The target is a DUF2867 domain-containing protein.

Target sequence: METVLPGAHYTDTFSRPINETATPEQWARALFGDVPGPGARLIWRGLLGLRLSRGPSAETVAGWRIAERGDDWIRLETTSWFLTANLLVTAADDRLTLSTYLRYDRRIGYLVWPPLSAVHRRLAPGLLRDAKLRP

Starting nanobody binder, numbered sequentially like the target: QVQLVESGGGLVQAGGSLRLSCVVSGSISDNYIMGWYRQAPGKQRELVAAIFDESTTYYVDSVKGRFTISKDNAKKTVYLQMNSLKPEDTADYFCNLFRWLTGENDVWGQGTQVTVSS

Predicted structure:
Amino acid sequence: METVLPGAHYTDTFSRPINETATPEQWARALFGDVPGPGARLIWRGLLGLRLSRGPSAETVAGWRIAERGDDWIRLETTSWFLTANLLVTAADDRLTLSTYLRYDRRIGYLVWPPLSAVHRRLAPGLLRDAKLRP
Amino acid sequence: QVQLVESGGGLVQAGGSLRLSCVVSGSISDNYIMGWYRQAPGKQRELVAAIFDESTTYYVDSVKGRFTISKDNAKKTVYLQMNSLKPEDTADYFCNLFRWLTGENDVWGQGTQVTVSS
Repeated sequence: METVLPGAHYTDTFSRPINETATPEQWARALFGDVPGPGARLIWRGLLGLRLSRGPSAETVAGWRIAERGDDWIRLETTSWFLTANLLVTAADDRLTLSTYLRYDRRIGYLVWPPLSAVHRRLAPGLLRDAKLRP
Repeated sequence: QVQLVESGGGLVQAGGSLRLSCVVSGSISDNYIMGWYRQAPGKQRELVAAIFDESTTYYVDSVKGRFTISKDNAKKTVYLQMNSLKPEDTADYFCNLFRWLTGENDVWGQGTQVTVSS
């Protein structure tokens, strides 16, 4: 895999097995929704300051811009005044994988994200477990 | 099904205190986060406090040092202790369960009114 976010200061990866066939975009929408919900608005926009588009779009997932599409993966990106964020959703080898990449563009990122990262690492398996494809 | 029942609101003089409670009934997954929002007349609903786990909480700047969110997992209850209340804190207060990073299946209570008189 080529480097998703050059200079990333934080990365993580979580996966689970899947038995459904769907595109990476369909899986990303199963994980996060078409528009940002209350949790996404609190964490991404409120605490991290990330830019999120409001409405549904073929070019966004939960307010994140779709930056690239591959055969088995989709890359979502956005930024705030102090960090650059990428999410990579991969659906390959009968596994759904979510990878998070953050670069701290300002020093405050070292204060804001670390406590939230611990919460994220504890809750991410449940996010993957509860993702449901739409009919 | 999950239901939220708020209590503890009322009328209080500025400088006073109130403790809001939110009891969760039903089965919830371990990926829910509990929080308190408020909505003053003519304004949008805003986050007041959230508790991500026992050691990680968030407060809006206007309530830091005055409000404390806590939870009791055995009682399935989240609390908001509100001290040094100001008239600006007057609002409907809502308990919310929401999922980490998704908008699906969030749960709201019906709210409890807090009125702070000068």

All structures and binding outcomes here are predictions from modeled complexes, not measurements.

Evaluate T102S: better binder, worse binder, or equivalent?

Prediction: A far better binder. In the binder's CDR3, T102 only grazes target L31, F32, G39, A40 and L127. Serine, a methyl group smaller, stays near L31, F32 and L127. It adds no contact, so relief of crowding is only a possible explanation. T102S is carried forward.

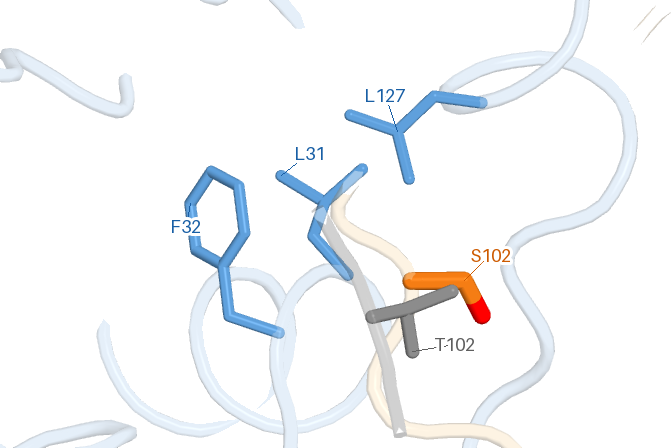
T102S near target L31, F32 and L127, with the old side chain gray, the new one orange and target residues blue. In every panel, a dashed line is a polar contact in that particular model; the text follows the consensus of the predictions, so the two can differ.

If I33V were made, would binding to the target suffer?

Prediction: Yes, badly. The binder's I33, in CDR1, rests against target L123, which the shorter valine hardly reaches. This hydrophobic contact seems to need isoleucine's extra carbon, and I33 stays.

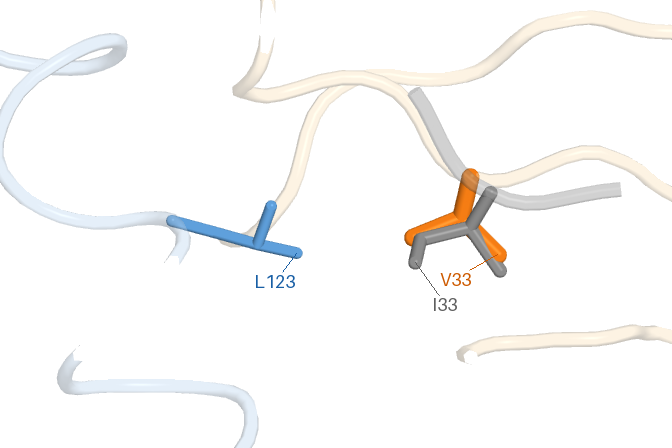
I33V beside target L123.

Is the W100F variant worth synthesizing if my goal is tighter binding?

Prediction: Probably not; binding looks unchanged. In CDR3, W100 lies against target I43, V119, H120 and L123 and hydrogen-bonds to H120. Phenylalanine gives up that bond and V119, while binder N31 gains packing and a backbone hydrogen bond at target G126. The changes may offset each other. W100 stays for now.

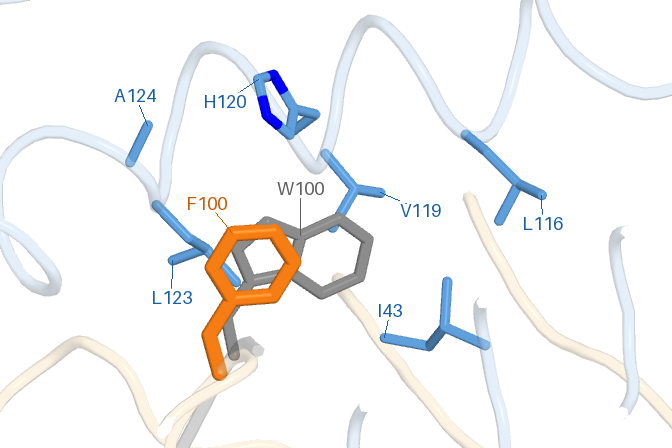
W100F among target I43, V119, H120 and L123.

Compare S29T/T56N/N105R with the best design so far: which binds more tightly?

Prediction: Neither; they look equivalent. In CDR1, T29 brushes target D130 as well as R129. In CDR2, N56 keeps threonine's contact with target V119 but loses P115. Position 105 in CDR3 only skims target P38 either way. Binder F52 replaces binder L47 against target L42. Individual effects cannot be separated, and none of these substitutions is kept.

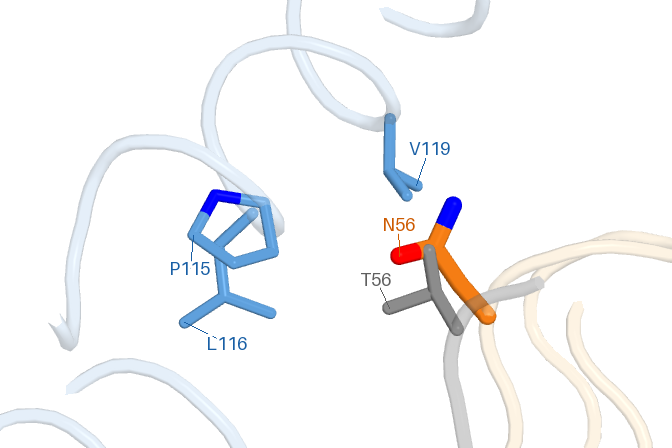
T56N near target P115, L116 and V119.

How does W100Y fare against the best design so far?

Prediction: It fares better. Tyrosine drops tryptophan's contact with target V119 but holds I43, H120 and L123 and, unlike phenylalanine, still hydrogen-bonds to H120. Binder N31 also settles against target G126, and binder L101 against target F32. A single ring with a polar tip appears to suit this mostly hydrophobic site around a histidine. W100Y is carried forward.

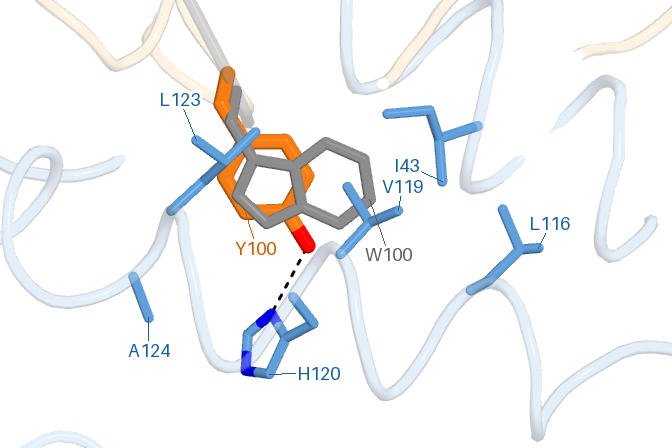
W100Y among target I43, V119, H120 and L123.

Could F52N/Y100R/S102G cost the binder some of its grip?

Prediction: Yes, much of it. This step removes the CDR2 ring of F52 from target I43, L47 and V119, swaps Y100's ring for a charged chain, and strips position 102 of its side chain. No reliable pose emerges, so the new contacts are unknown. Losing two aromatic groups is a plausible cause, but no single substitution can be blamed from this step, and all are discarded.

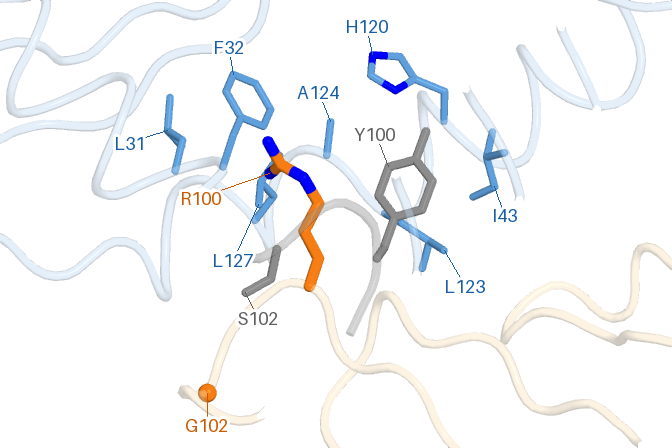
Y100R and S102G laid onto the earlier design's pose, near target F32, I43, H120, L123 and L127.

Evaluate A50L: better binder, worse binder, or equivalent?

Prediction: Equivalent. In CDR2, leucine reaches firmly to target L42, which alanine hardly meets. However, binder F52 loses target I43 and L47, binder F98 shifts from target P38 to I43, and binder N31 gains hydrogen bonds to target G126 and D130. Gains and losses seem to balance, and A50 stays for now.

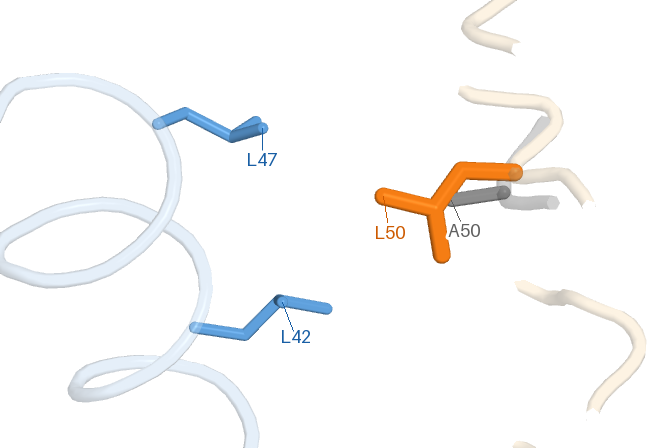
A50L near target L42 and L47.

If D53Q were made, would binding suffer?

Prediction: Yes, it would. The binder's D53, in CDR2, forms a salt bridge with target R122. Neutral glutamine still touches R122 and adds V119, but that apparently cannot replace the charge pairing. D53 stays.

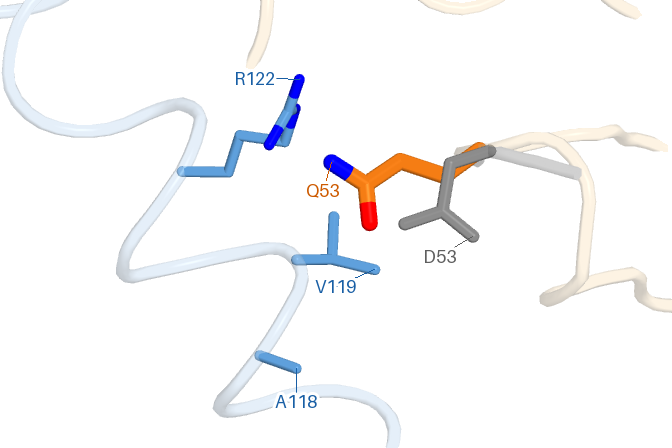
D53Q near target V119 and R122.

Is T56V worth synthesizing for tighter binding?

Prediction: No, it probably binds worse. Valine replaces threonine's hydroxyl with a methyl group, keeping target V119 and adding P115. More hydrophobic contact might be expected to help, so the contacts do not explain this result. T56 is retained at this step.

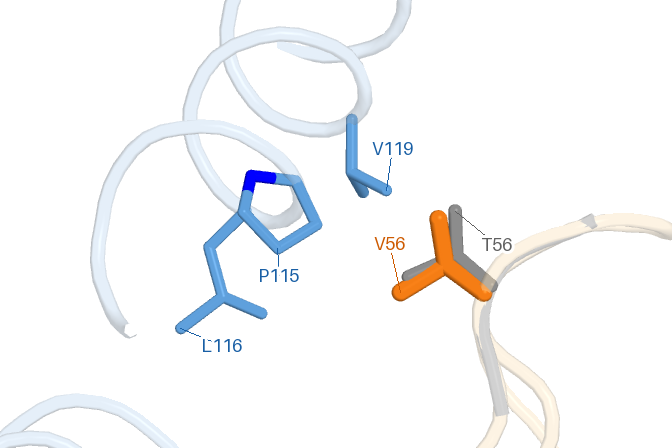
T56V near target P115, L116 and V119.

Compare S102R with the best design so far: which binds more tightly?

Prediction: The best design so far, by a wide margin. Where serine makes only light contacts, arginine presses against target L127 and D130 and hydrogen-bonds to the D130 backbone. Binder Y58 and L101 also gain contacts, with target L42 and L127 respectively. These additions do not account for the loss, but together with T102S the result suggests little room for bulk here. S102 stays.

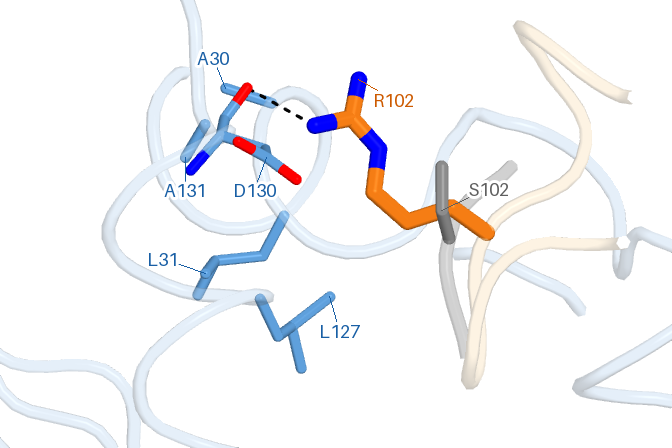
S102R near target L31, L127 and D130.

How does L101V fare against the best design so far?

Prediction: It fares worse. In CDR3, L101 nestles against target F32, I43 and W44. Valine keeps the two aromatic partners but trades I43 for L127. Leucine's longer reach probably fills this hydrophobic patch better, and it is kept.

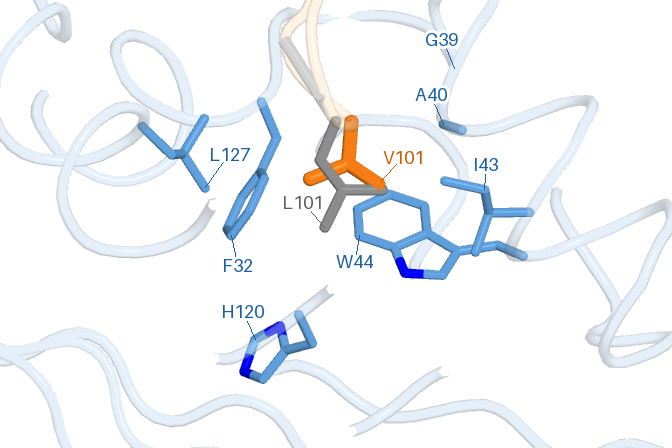
L101V among target F32, I43, W44 and L127.

Could G103N cost the binder some of its grip?

Prediction: Yes, the grip loosens. The backbone of G103, in CDR3, hydrogen-bonds to the backbone of target F32. Asparagine lies against target F32 and G33 but loses that bond, and a new one from binder N31 to target D130 does not compensate. A side chain may obstruct the close approach of the backbones. G103 stays.

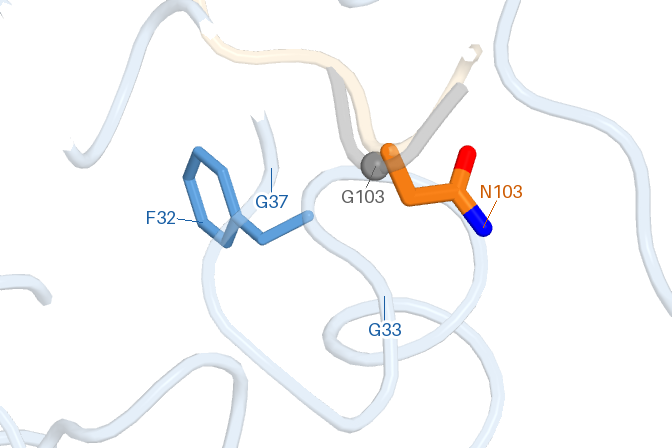
G103N near target F32, G33 and G37.

Evaluate Y100Q: better binder, worse binder, or equivalent?

Prediction: A far worse binder. Glutamine can form hydrogen bonds, but has no ring to lay against target I43, H120 and L123, and the variant cannot be placed with confidence. Since phenylalanine was tolerated without the H120 bond, the ring seems the more important feature. Y100 stays.

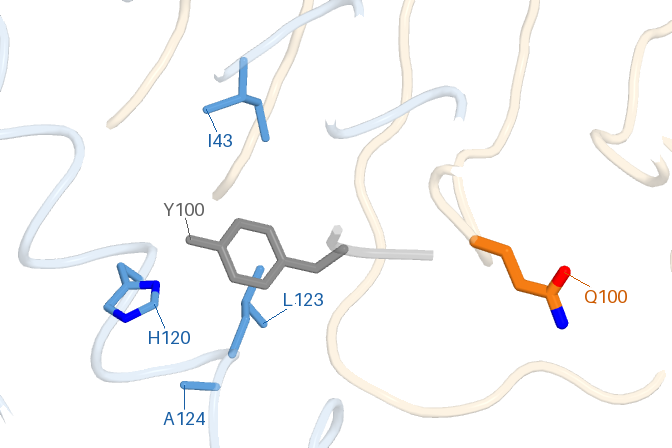
Y100Q laid onto the earlier design's pose, near target I43, H120 and L123.

If G103L were made, would binding suffer?

Prediction: Yes, severely. Like asparagine, leucine contacts target F32 and G33 and forfeits glycine's backbone hydrogen bond. Binder N31, R99 and L101 also lose packing against target G126, D130 and F32 respectively, despite new contacts with target P115 and L127. Polar or hydrophobic, a side chain here appears to unsettle the loop, so glycine remains.

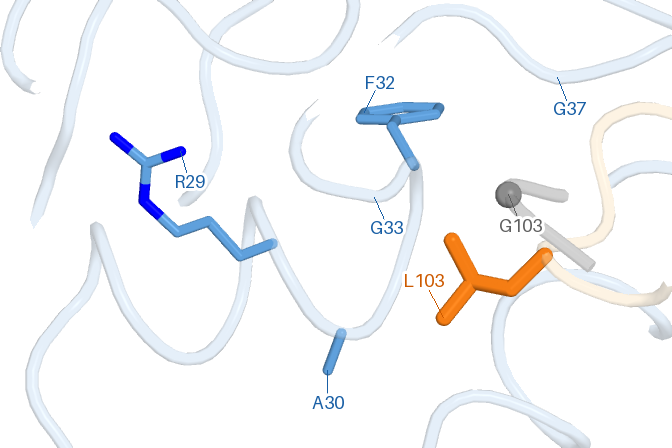
G103L near target F32, G33 and G37.

Is Y100R worth synthesizing for tighter binding?

Prediction: No, it probably binds far worse. Arginine puts a flexible, charged chain where the ring met target I43, H120 and L123, and the model finds no trustworthy pose. This substitution alone could therefore account for the result of F52N/Y100R/S102G, leaving the other two unresolved. Y100 is kept.

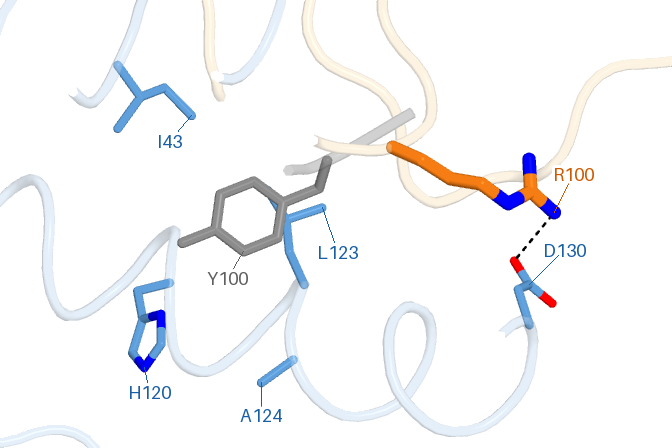
Y100R near target I43, H120 and L123.

Compare A50L/F52L/T56V with the best design so far: which binds more tightly?

Prediction: The A50L/F52L/T56V variant. Within CDR2, L50 gains a firm contact with target L42, and V56 adds P115 to V119. L52 gives up phenylalanine's contacts with target I43 and L47 but keeps V119 and a backbone hydrogen bond to R122. As with A50L alone, binder F98 moves from target P38 to I43, and binder N31 hydrogen-bonds to target G126 and D130.

Separately, A50L looked neutral and T56V harmful, while F52L was never tried alone. Perhaps a smaller residue at 52 makes room for its neighbors, but the credit belongs to the combination, and all three are carried forward.

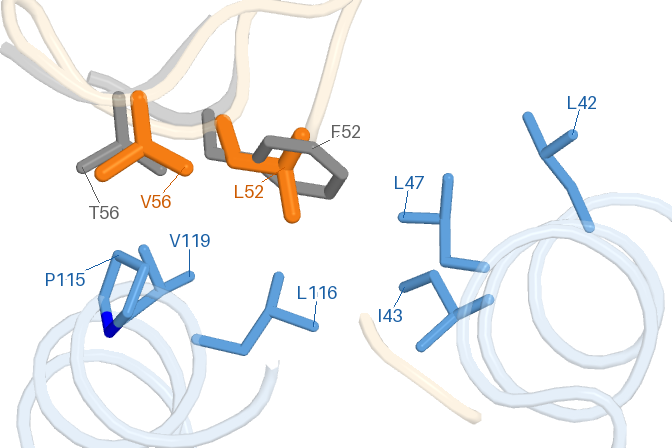
F52L and T56V near target L42, I43, L47, P115 and V119.

The best design overall carries A50L/F52L/T56V/W100Y/T102S. It has a confidently modeled interface and is predicted to bind far better than the starting nanobody.

Final sequence: QVQLVESGGGLVQAGGSLRLSCVVSGSISDNYIMGWYRQAPGKQRELVALILDESVTYYVDSVKGRFTISKDNAKKTVYLQMNSLKPEDTADYFCNLFRYLSGENDVWGQGTQVTVSS

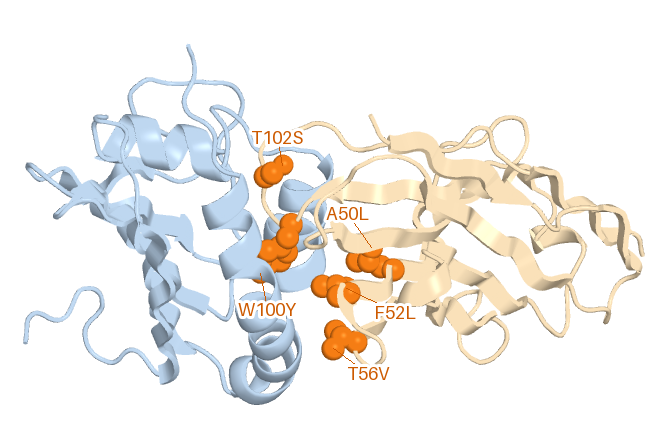
The whole final complex, with the target pale blue, the binder pale orange and the side chains that differ from the start as orange spheres.

What does this target want from a binder?

The predictions favor a CDR3 fitted closely to the target's hydrophobic helical surface. That means an aromatic ring at binder position 100, preferably tyrosine, for target I43, H120 and L123; leucine at 101 for target F32, I43 and W44; a small serine at 102; and glycine at 103 for the backbone bond to target F32. They also favor binder I33 against target L123, and L50, L52 and V56 as a set across target L42, P115 and V119.

Around this core, binder D53 is best left acidic to pair with target R122. Binder D30 and R99 form modeled salt bridges with target R129 and D130, though neither was varied.

The predictions argue against losing the ring at 100, shortening 33 or 101, and adding bulk at 102 or 103, even when the larger side chain makes more contacts.